# Side-chain changes in a minibinder against the RGS14 Ras-binding domain

The binder covers an exposed β-strand and the neighbouring helix on the RBD domain of mouse Regulator of G-protein signaling 14. The strand offers backbone hydrogen bonds, nonpolar side chains lie between strand and helix, and basic residues border the patch. All structures and binding effects here are computed, and none of these binders was made or assayed.

Target sequence: TFQLELVGLERVVRISAKPTKRLQEALQPILAKHGLSLDQVVLHRPGEKQPMDLENPVSSVASQTLVLDTP

Starting binder, 92 residues: GFEIEFEPNMRNQTVYFVDADPSEIAEYLREMVRYGYSNPIVAGPYSSRREAERAAREIRRLARERYGVGIDAEIWRDPNDPNTWYVEIHLR

Predicted complex (target, then binder):
């Protein structure tokens, strides 16, 4: 489970997924709800500009808040 | 295994359940009622409308039968993938 800040929407949401799911899979429902695709977004940690690898498992970010930005 | 957490700053935030069993979602609905939260829930992905409908029925049944919780469910298709569907749940 992790929280995701949606830049430009001024919202934080919670994503609950199995620890072995990849971040790209865990992001799919929220992207779908907002009409976005993976190639339109960048995932990073708060205060960091370096994009995260979406192949990382959910377990690697458990209990953290991440930022989803639309450049 | 999904972790269930409630935080004060999440009162109206949507909670997304990725590949969760209906029983896990029903249990989360019980906890929402116990703590006075009404967050919308989005569950999925599902591979067809029928699979989403089946999941919605099972979530509704478990929530009602086990916990006395009523829900409204809306089913919608991923705008980026015609083969992918989601269930959106609100407490009744």

At the start, binder residues 14, 16 and 18, in and just before its first strand, pair with the backbone of target Arg14 and Ser16. Binder Trp76 and Tyr86 rest on the target helix, while binder Asp19 and Glu88 form salt bridges with target Lys21 and Lys33, respectively. Each mutant is built on, and compared with, the incumbent, the best binder so far.

1. Asn80→Trp/Tyr86→Phe makes no appreciable predicted difference, and the starting design remains the incumbent. In its loop, the tryptophan trades a hydrogen bond to the backbone of target Leu36 for one to Gly35, and lies along target residues 35 to 37. The phenylalanine keeps the contacts with target Pro29 and Ala32 and adds Gln28, so the pair touches more of the target without net benefit.

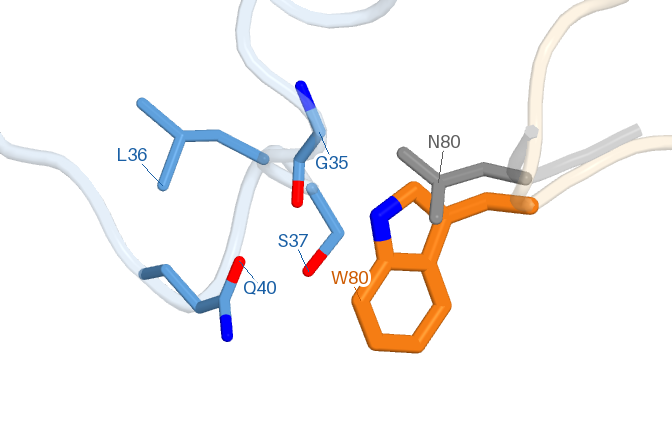
Asn80→Trp beside target Gly35, Leu36 and Ser37, with the old side chain in gray, the new one in orange and target residues in blue. Dashes in these pictures mark polar contacts in a single prediction; a bond that most other predictions lack is treated as absent in the text.

2. Trp76→Phe gives a slight predicted gain and is carried forward. Both rings reach from the third strand to target Ala32 and Lys33, so the smaller one appears sufficient. Binder Asp78 and Tyr86 gain hydrogen bonds to target Gln28 while others to the target strand disappear, leaving the source of the benefit uncertain.

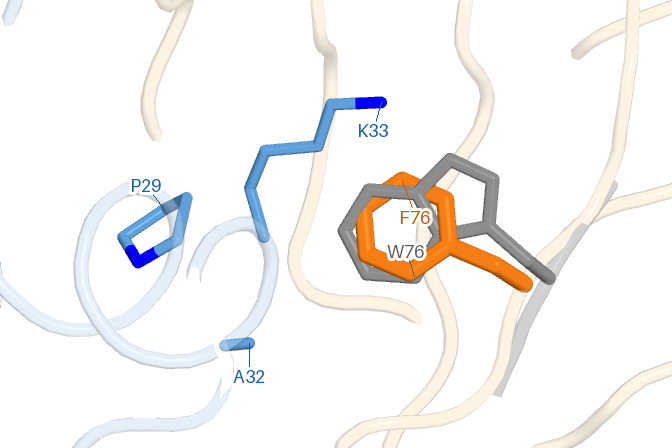
Trp76→Phe with target Pro29, Ala32 and Lys33.

3. With Asn80→Gln/Tyr86→Leu the prediction is level, and the incumbent stays. The glutamine bonds to the backbone of target Gly35 instead of Leu36. On the fourth strand, leucine gives up the tyrosine's hydrogen bond to target Gln28 but still covers Pro29 and Ala32 and reaches Lys33, suggesting that an aromatic ring is optional here.

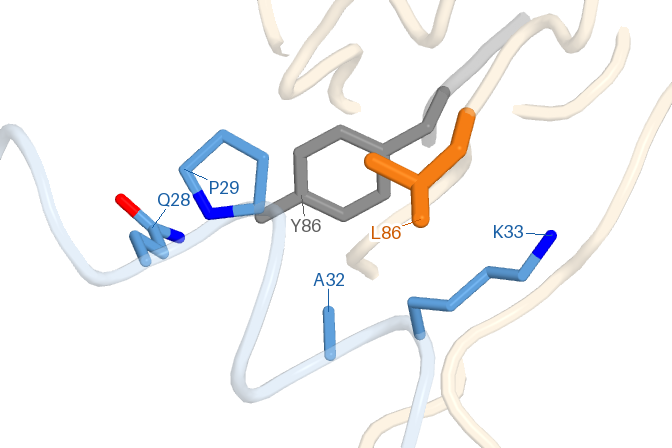
Tyr86→Leu with target Gln28, Pro29, Ala32 and Lys33.

4. Met10→Trp/Val18→Trp produces a large predicted loss and is discarded. In the incumbent, the methionine leans on target Arg14, and the valine pairs with target Ser16 while fitting against Ala17, Ala26 and Pro29. The mutant cannot be placed reliably on the target, so there are no new contacts to read. An indole may be too bulky for the valine's site, but either change could be responsible.

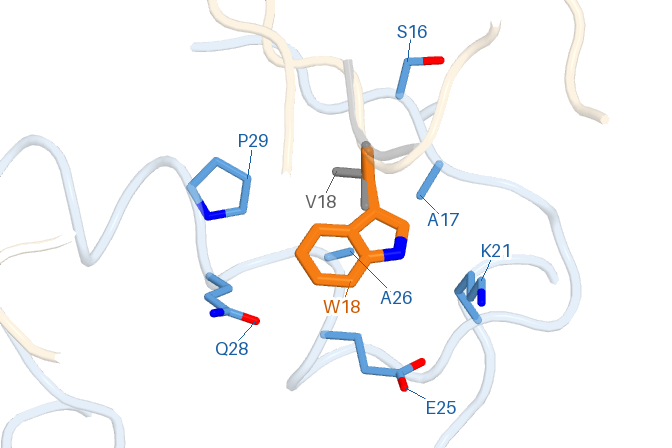
Val18→Trp with target Ser16, Ala17, Ala26 and Pro29.

5. Tyr16→Val brings a predicted gain and becomes the incumbent. This first-strand residue keeps its backbone bonds to target Arg14 and Ser16 and its packing against Val13, Ile15, Pro29 and Ile30, but no longer reaches target Lys33. Binder Thr14 now touches target Ile30 as well. Valine is β-branched and favors strand geometry, and it probably fits this nonpolar patch more easily than a long aromatic side chain.

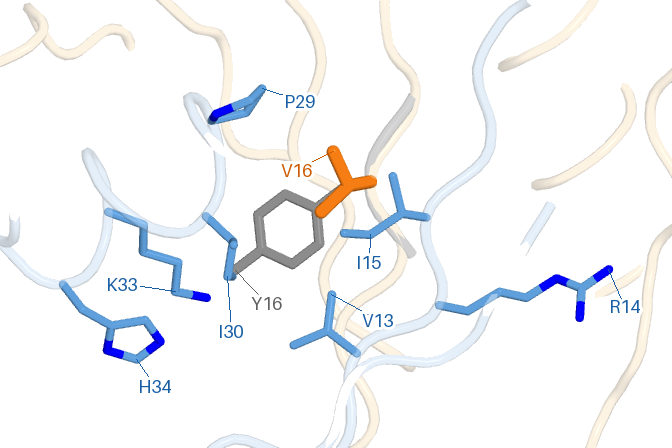
Tyr16→Val among target Val13, Ile15, Pro29, Ile30 and Lys33.

6. Phe17→His is predicted to be neutral and is not kept. The phenylalanine, also on the first strand, lies against target Ser16, whereas the histidine only grazes it. With contacts elsewhere both gained and lost, that packing seems to contribute little.

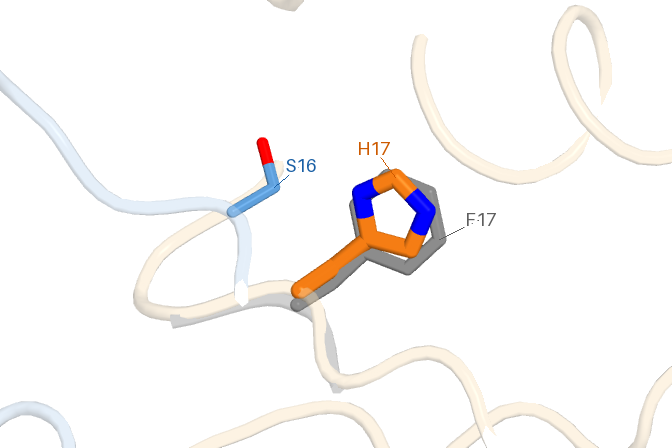
Phe17→His next to target Ser16.

7. Neither a gain nor a loss is predicted for Val18→Thr, so valine stays. Threonine preserves the pairing with target Ser16 and adds another hydrogen bond to that residue's backbone. It still touches target Ala17, and meets Lys21 and Pro29 in place of Ala26. The similar branched shape probably explains why the two are interchangeable.

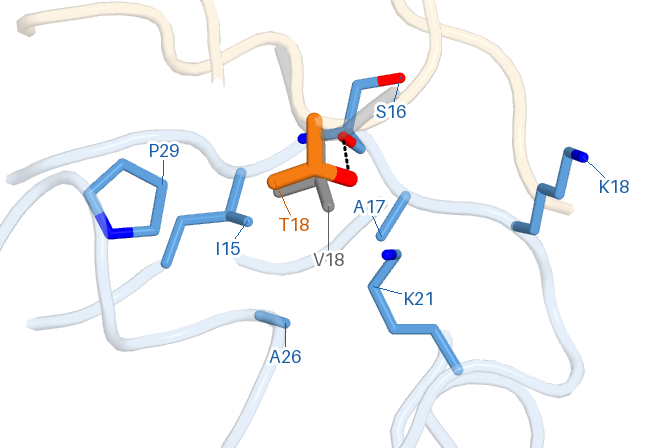
Val18→Thr with target Ser16, Ala17, Lys21, Ala26 and Pro29.

8. Val16→Phe/Asn80→Trp comes out as a predicted loss and is dropped. The phenylalanine retains the strand contacts and extends to target Lys33, as tyrosine did. The tryptophan keeps the bond to the backbone of target Leu36 and spreads over Gly35 to Ser37. Because Trp80 was tolerated in the first mutant and removing a ring at 16 helped, Phe16 is the likelier cause, although this pair does not isolate it.

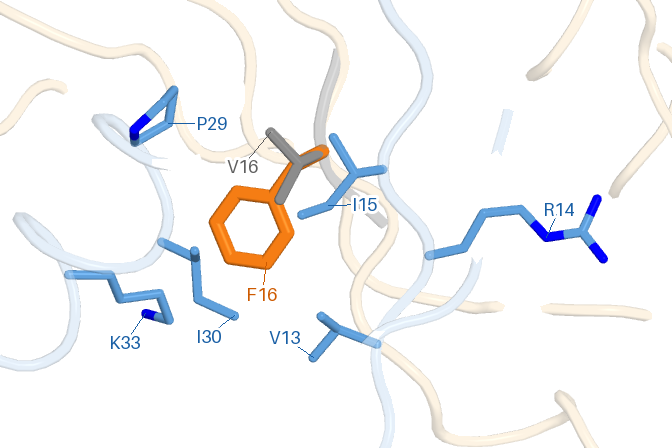
Val16→Phe among target Val13, Ile15, Pro29, Ile30 and Lys33.

9. Val18→Gly/Tyr35→Arg leads to a large predicted loss, leaving the incumbent in place. Glycine still pairs with target Ser16 but has no side chain to set against Ala17 and Ala26, and its flexibility may weaken the strand. Binder position 35, in the first helix, makes no consistent target contact with either side chain. The lost packing is a plausible cause, though the arginine could also disturb the binder's own fold.

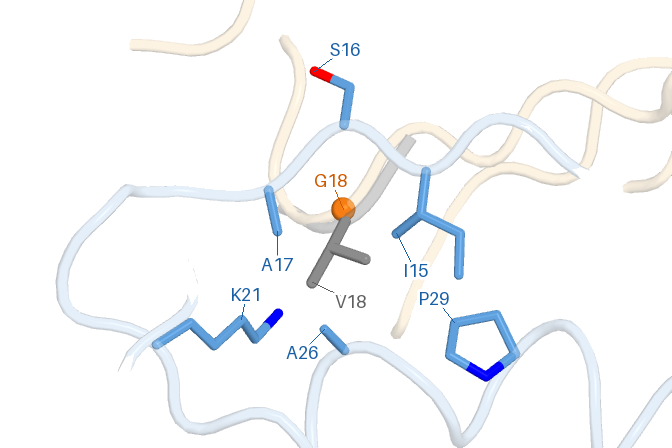
Val18→Gly with target Ser16, Ala17 and Ala26.

10. Thr14→Pro/Pro40→Glu yields a predicted gain, and both changes are carried forward. In the loop leading into the first strand, Pro14 keeps the backbone bond to target Arg14, loses the one to Val12, and rests on Val13 rather than Ile30. At loop position 40, where proline hardly reached target Lys33, glutamate forms a salt bridge with it. A stiffer loop and better charge pairing may both contribute.

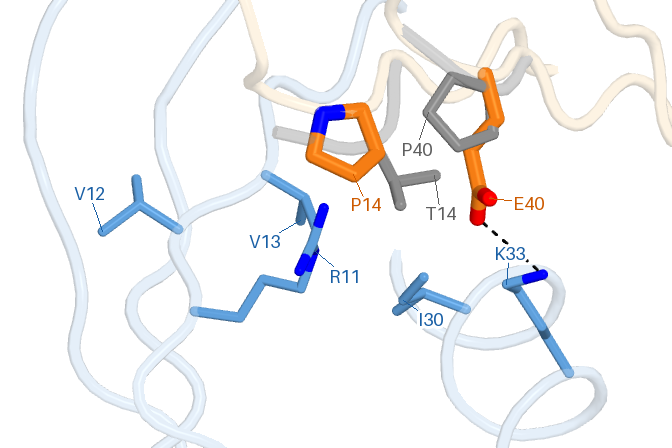
Thr14→Pro/Pro40→Glu with target Val12, Val13, Ile30 and Lys33.

11. Val16→Ile leaves the prediction essentially unchanged, and valine is retained. Isoleucine makes the same backbone bonds and touches the same target residues, Ile15, Pro29 and Ile30. The site apparently has room for another carbon on a β-branched side chain without rewarding it.

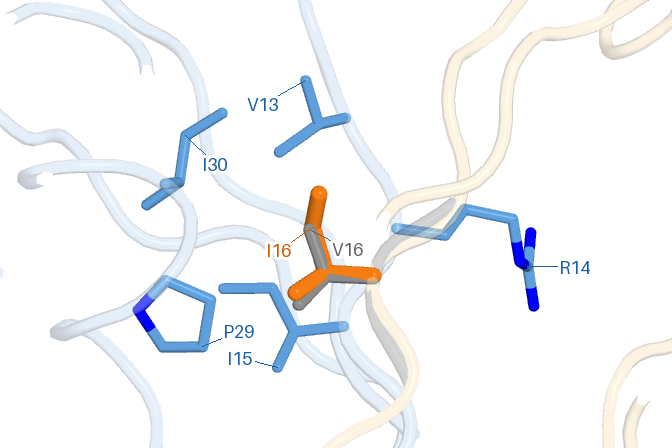
Val16→Ile with target Ile15, Pro29 and Ile30.

12. For Gln13→Glu the result is a predicted loss, so it is set aside. The loop glutamine hydrogen-bonds to target Gln3 and lies along Val12, Val13 and Arg14. Glutamate contacts only target Val12, through packing and a bond to its backbone. A carboxylate cannot donate a hydrogen bond as the amide can, which may explain the poorer fit despite the nearby arginine.

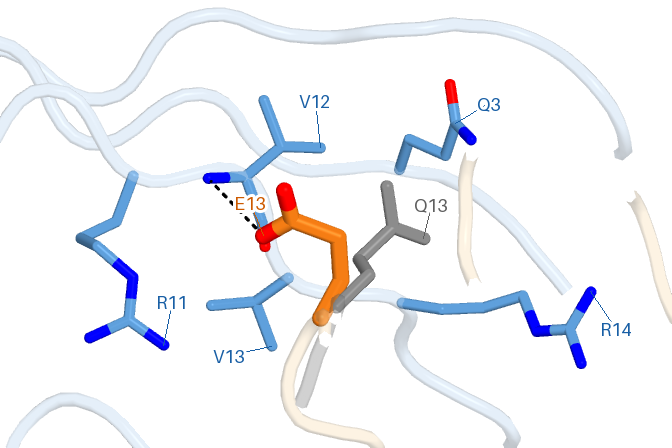
Gln13→Glu with target Gln3, Val12, Val13 and Arg14.

13. Met10→Glu also registers a predicted loss and is not kept. Methionine reaches from its loop to target Arg14, but glutamate finds no lasting partner. An acid near an arginine does not guarantee a salt bridge, and flexible nonpolar packing seems more useful at this position.

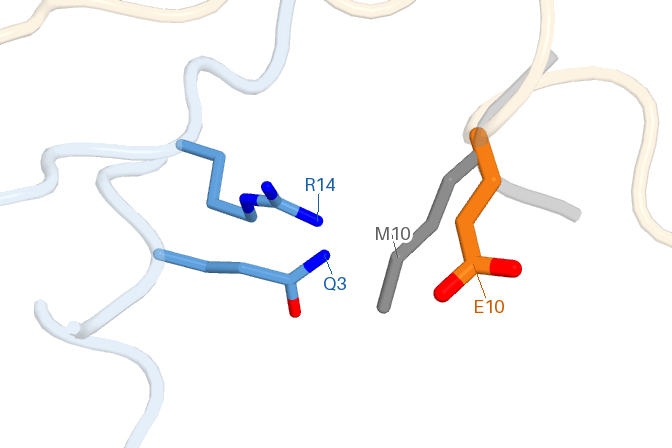
Met10→Glu near target Gln3 and Arg14.

14. A predicted loss follows Pro14→Asn, and proline stays. Asparagine restores the backbone bond to target Val12 while keeping the contacts with Val13 and Arg14. Next door, however, binder Gln13 loses its hold on target Gln3 and Val13. Proline's restraint of the loop may be worth more than the extra hydrogen bond.

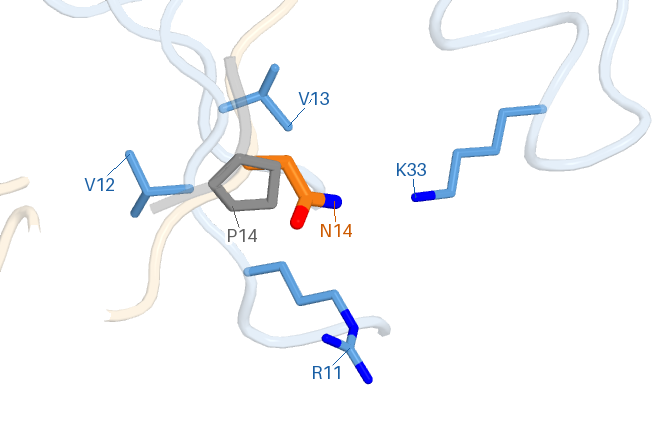
Pro14→Asn with target Arg11, Val12 and Val13.

15. Phe2→Leu/Pro14→Thr shows a slight predicted loss, and the incumbent holds. Near the binder's N terminus, leucine leaves target Ser16 and merely brushes Thr1. The threonine bonds to target Arg11, Val12 and Arg14 and touches Val13 and Ile30, but binder Met10 and Gln13 lose contacts. This again fits a role for proline in organizing the loop, although the two changes are not separated.

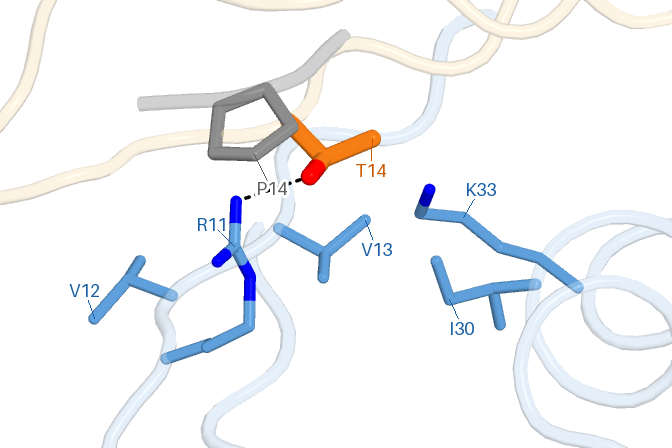
Pro14→Thr with target Arg11, Val12, Val13 and Ile30.

16. Phe2→Val is about even with the incumbent in the prediction and is not adopted. The phenylalanine's contact with target Ser16 disappears, and valine makes no regular contact in its place. This terminal side chain appears to carry little of the interface.

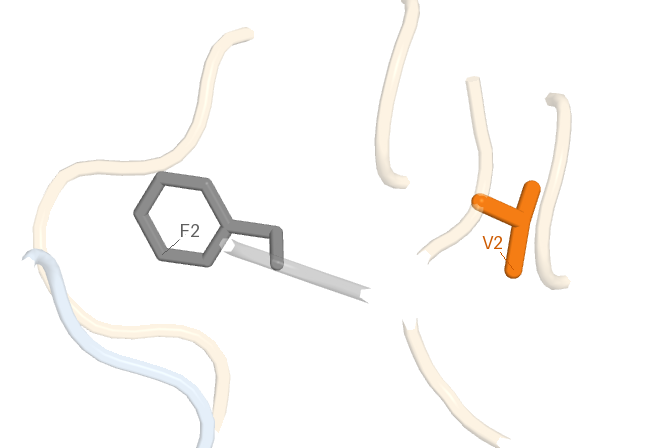
Phe2→Val, with the old binder laid onto the new pose and no target residue close enough to be drawn.

The best design overall is mutant 10, which carries Thr14→Pro/Tyr16→Val/Pro40→Glu/Trp76→Phe. It represents a large predicted gain over the start, and its interface is modelled with moderate confidence.

Final binder: GFEIEFEPNMRNQPVVFVDADPSEIAEYLREMVRYGYSNEIVAGPYSSRREAERAAREIRRLARERYGVGIDAEIFRDPNDPNTWYVEIHLR

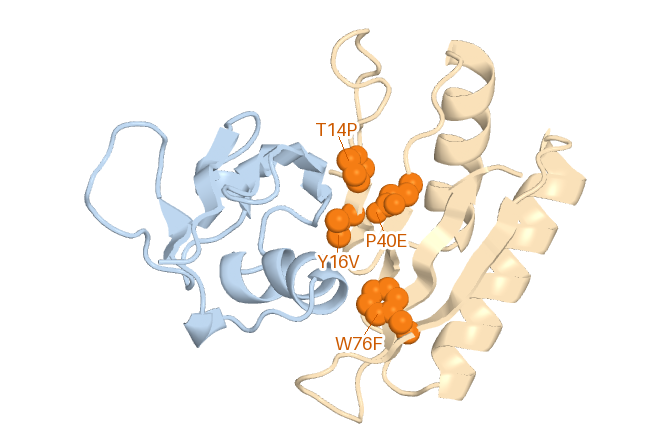
The whole final complex, with the target in pale blue, the binder in pale orange and the side chains that differ from the start as orange spheres.

The predictions favor a binder that pairs with the backbone of target Arg14 and Ser16 and presents compact, β-branched side chains along that strand. Valine or isoleucine suits binder position 16, over target Ile15, Pro29 and Ile30, and valine or threonine suits position 18. In the preceding binder loop they favor proline at 14, a neutral amide at 13 and methionine at 10.

Against the target helix, the preferred model places binder Phe76 and Tyr86 around target Ala32, with phenylalanine slightly ahead of tryptophan at 76. Binder Glu40 and Glu88 pair with target Lys33, and binder Asp19 with target Lys21, although no mutant isolates these salt bridges. Binder positions 2, 17, 80 and 86 appear tolerant of substitution.

The predictions argue against acids at binder positions 10 and 13 and aromatic rings at 16. Tryptophan and glycine at 18 also look unfavorable, though both were seen only alongside another change. On this surface, added bulk or an extra hydrogen bond seems to count for less than a well-fitting strand and an ordered loop leading into it.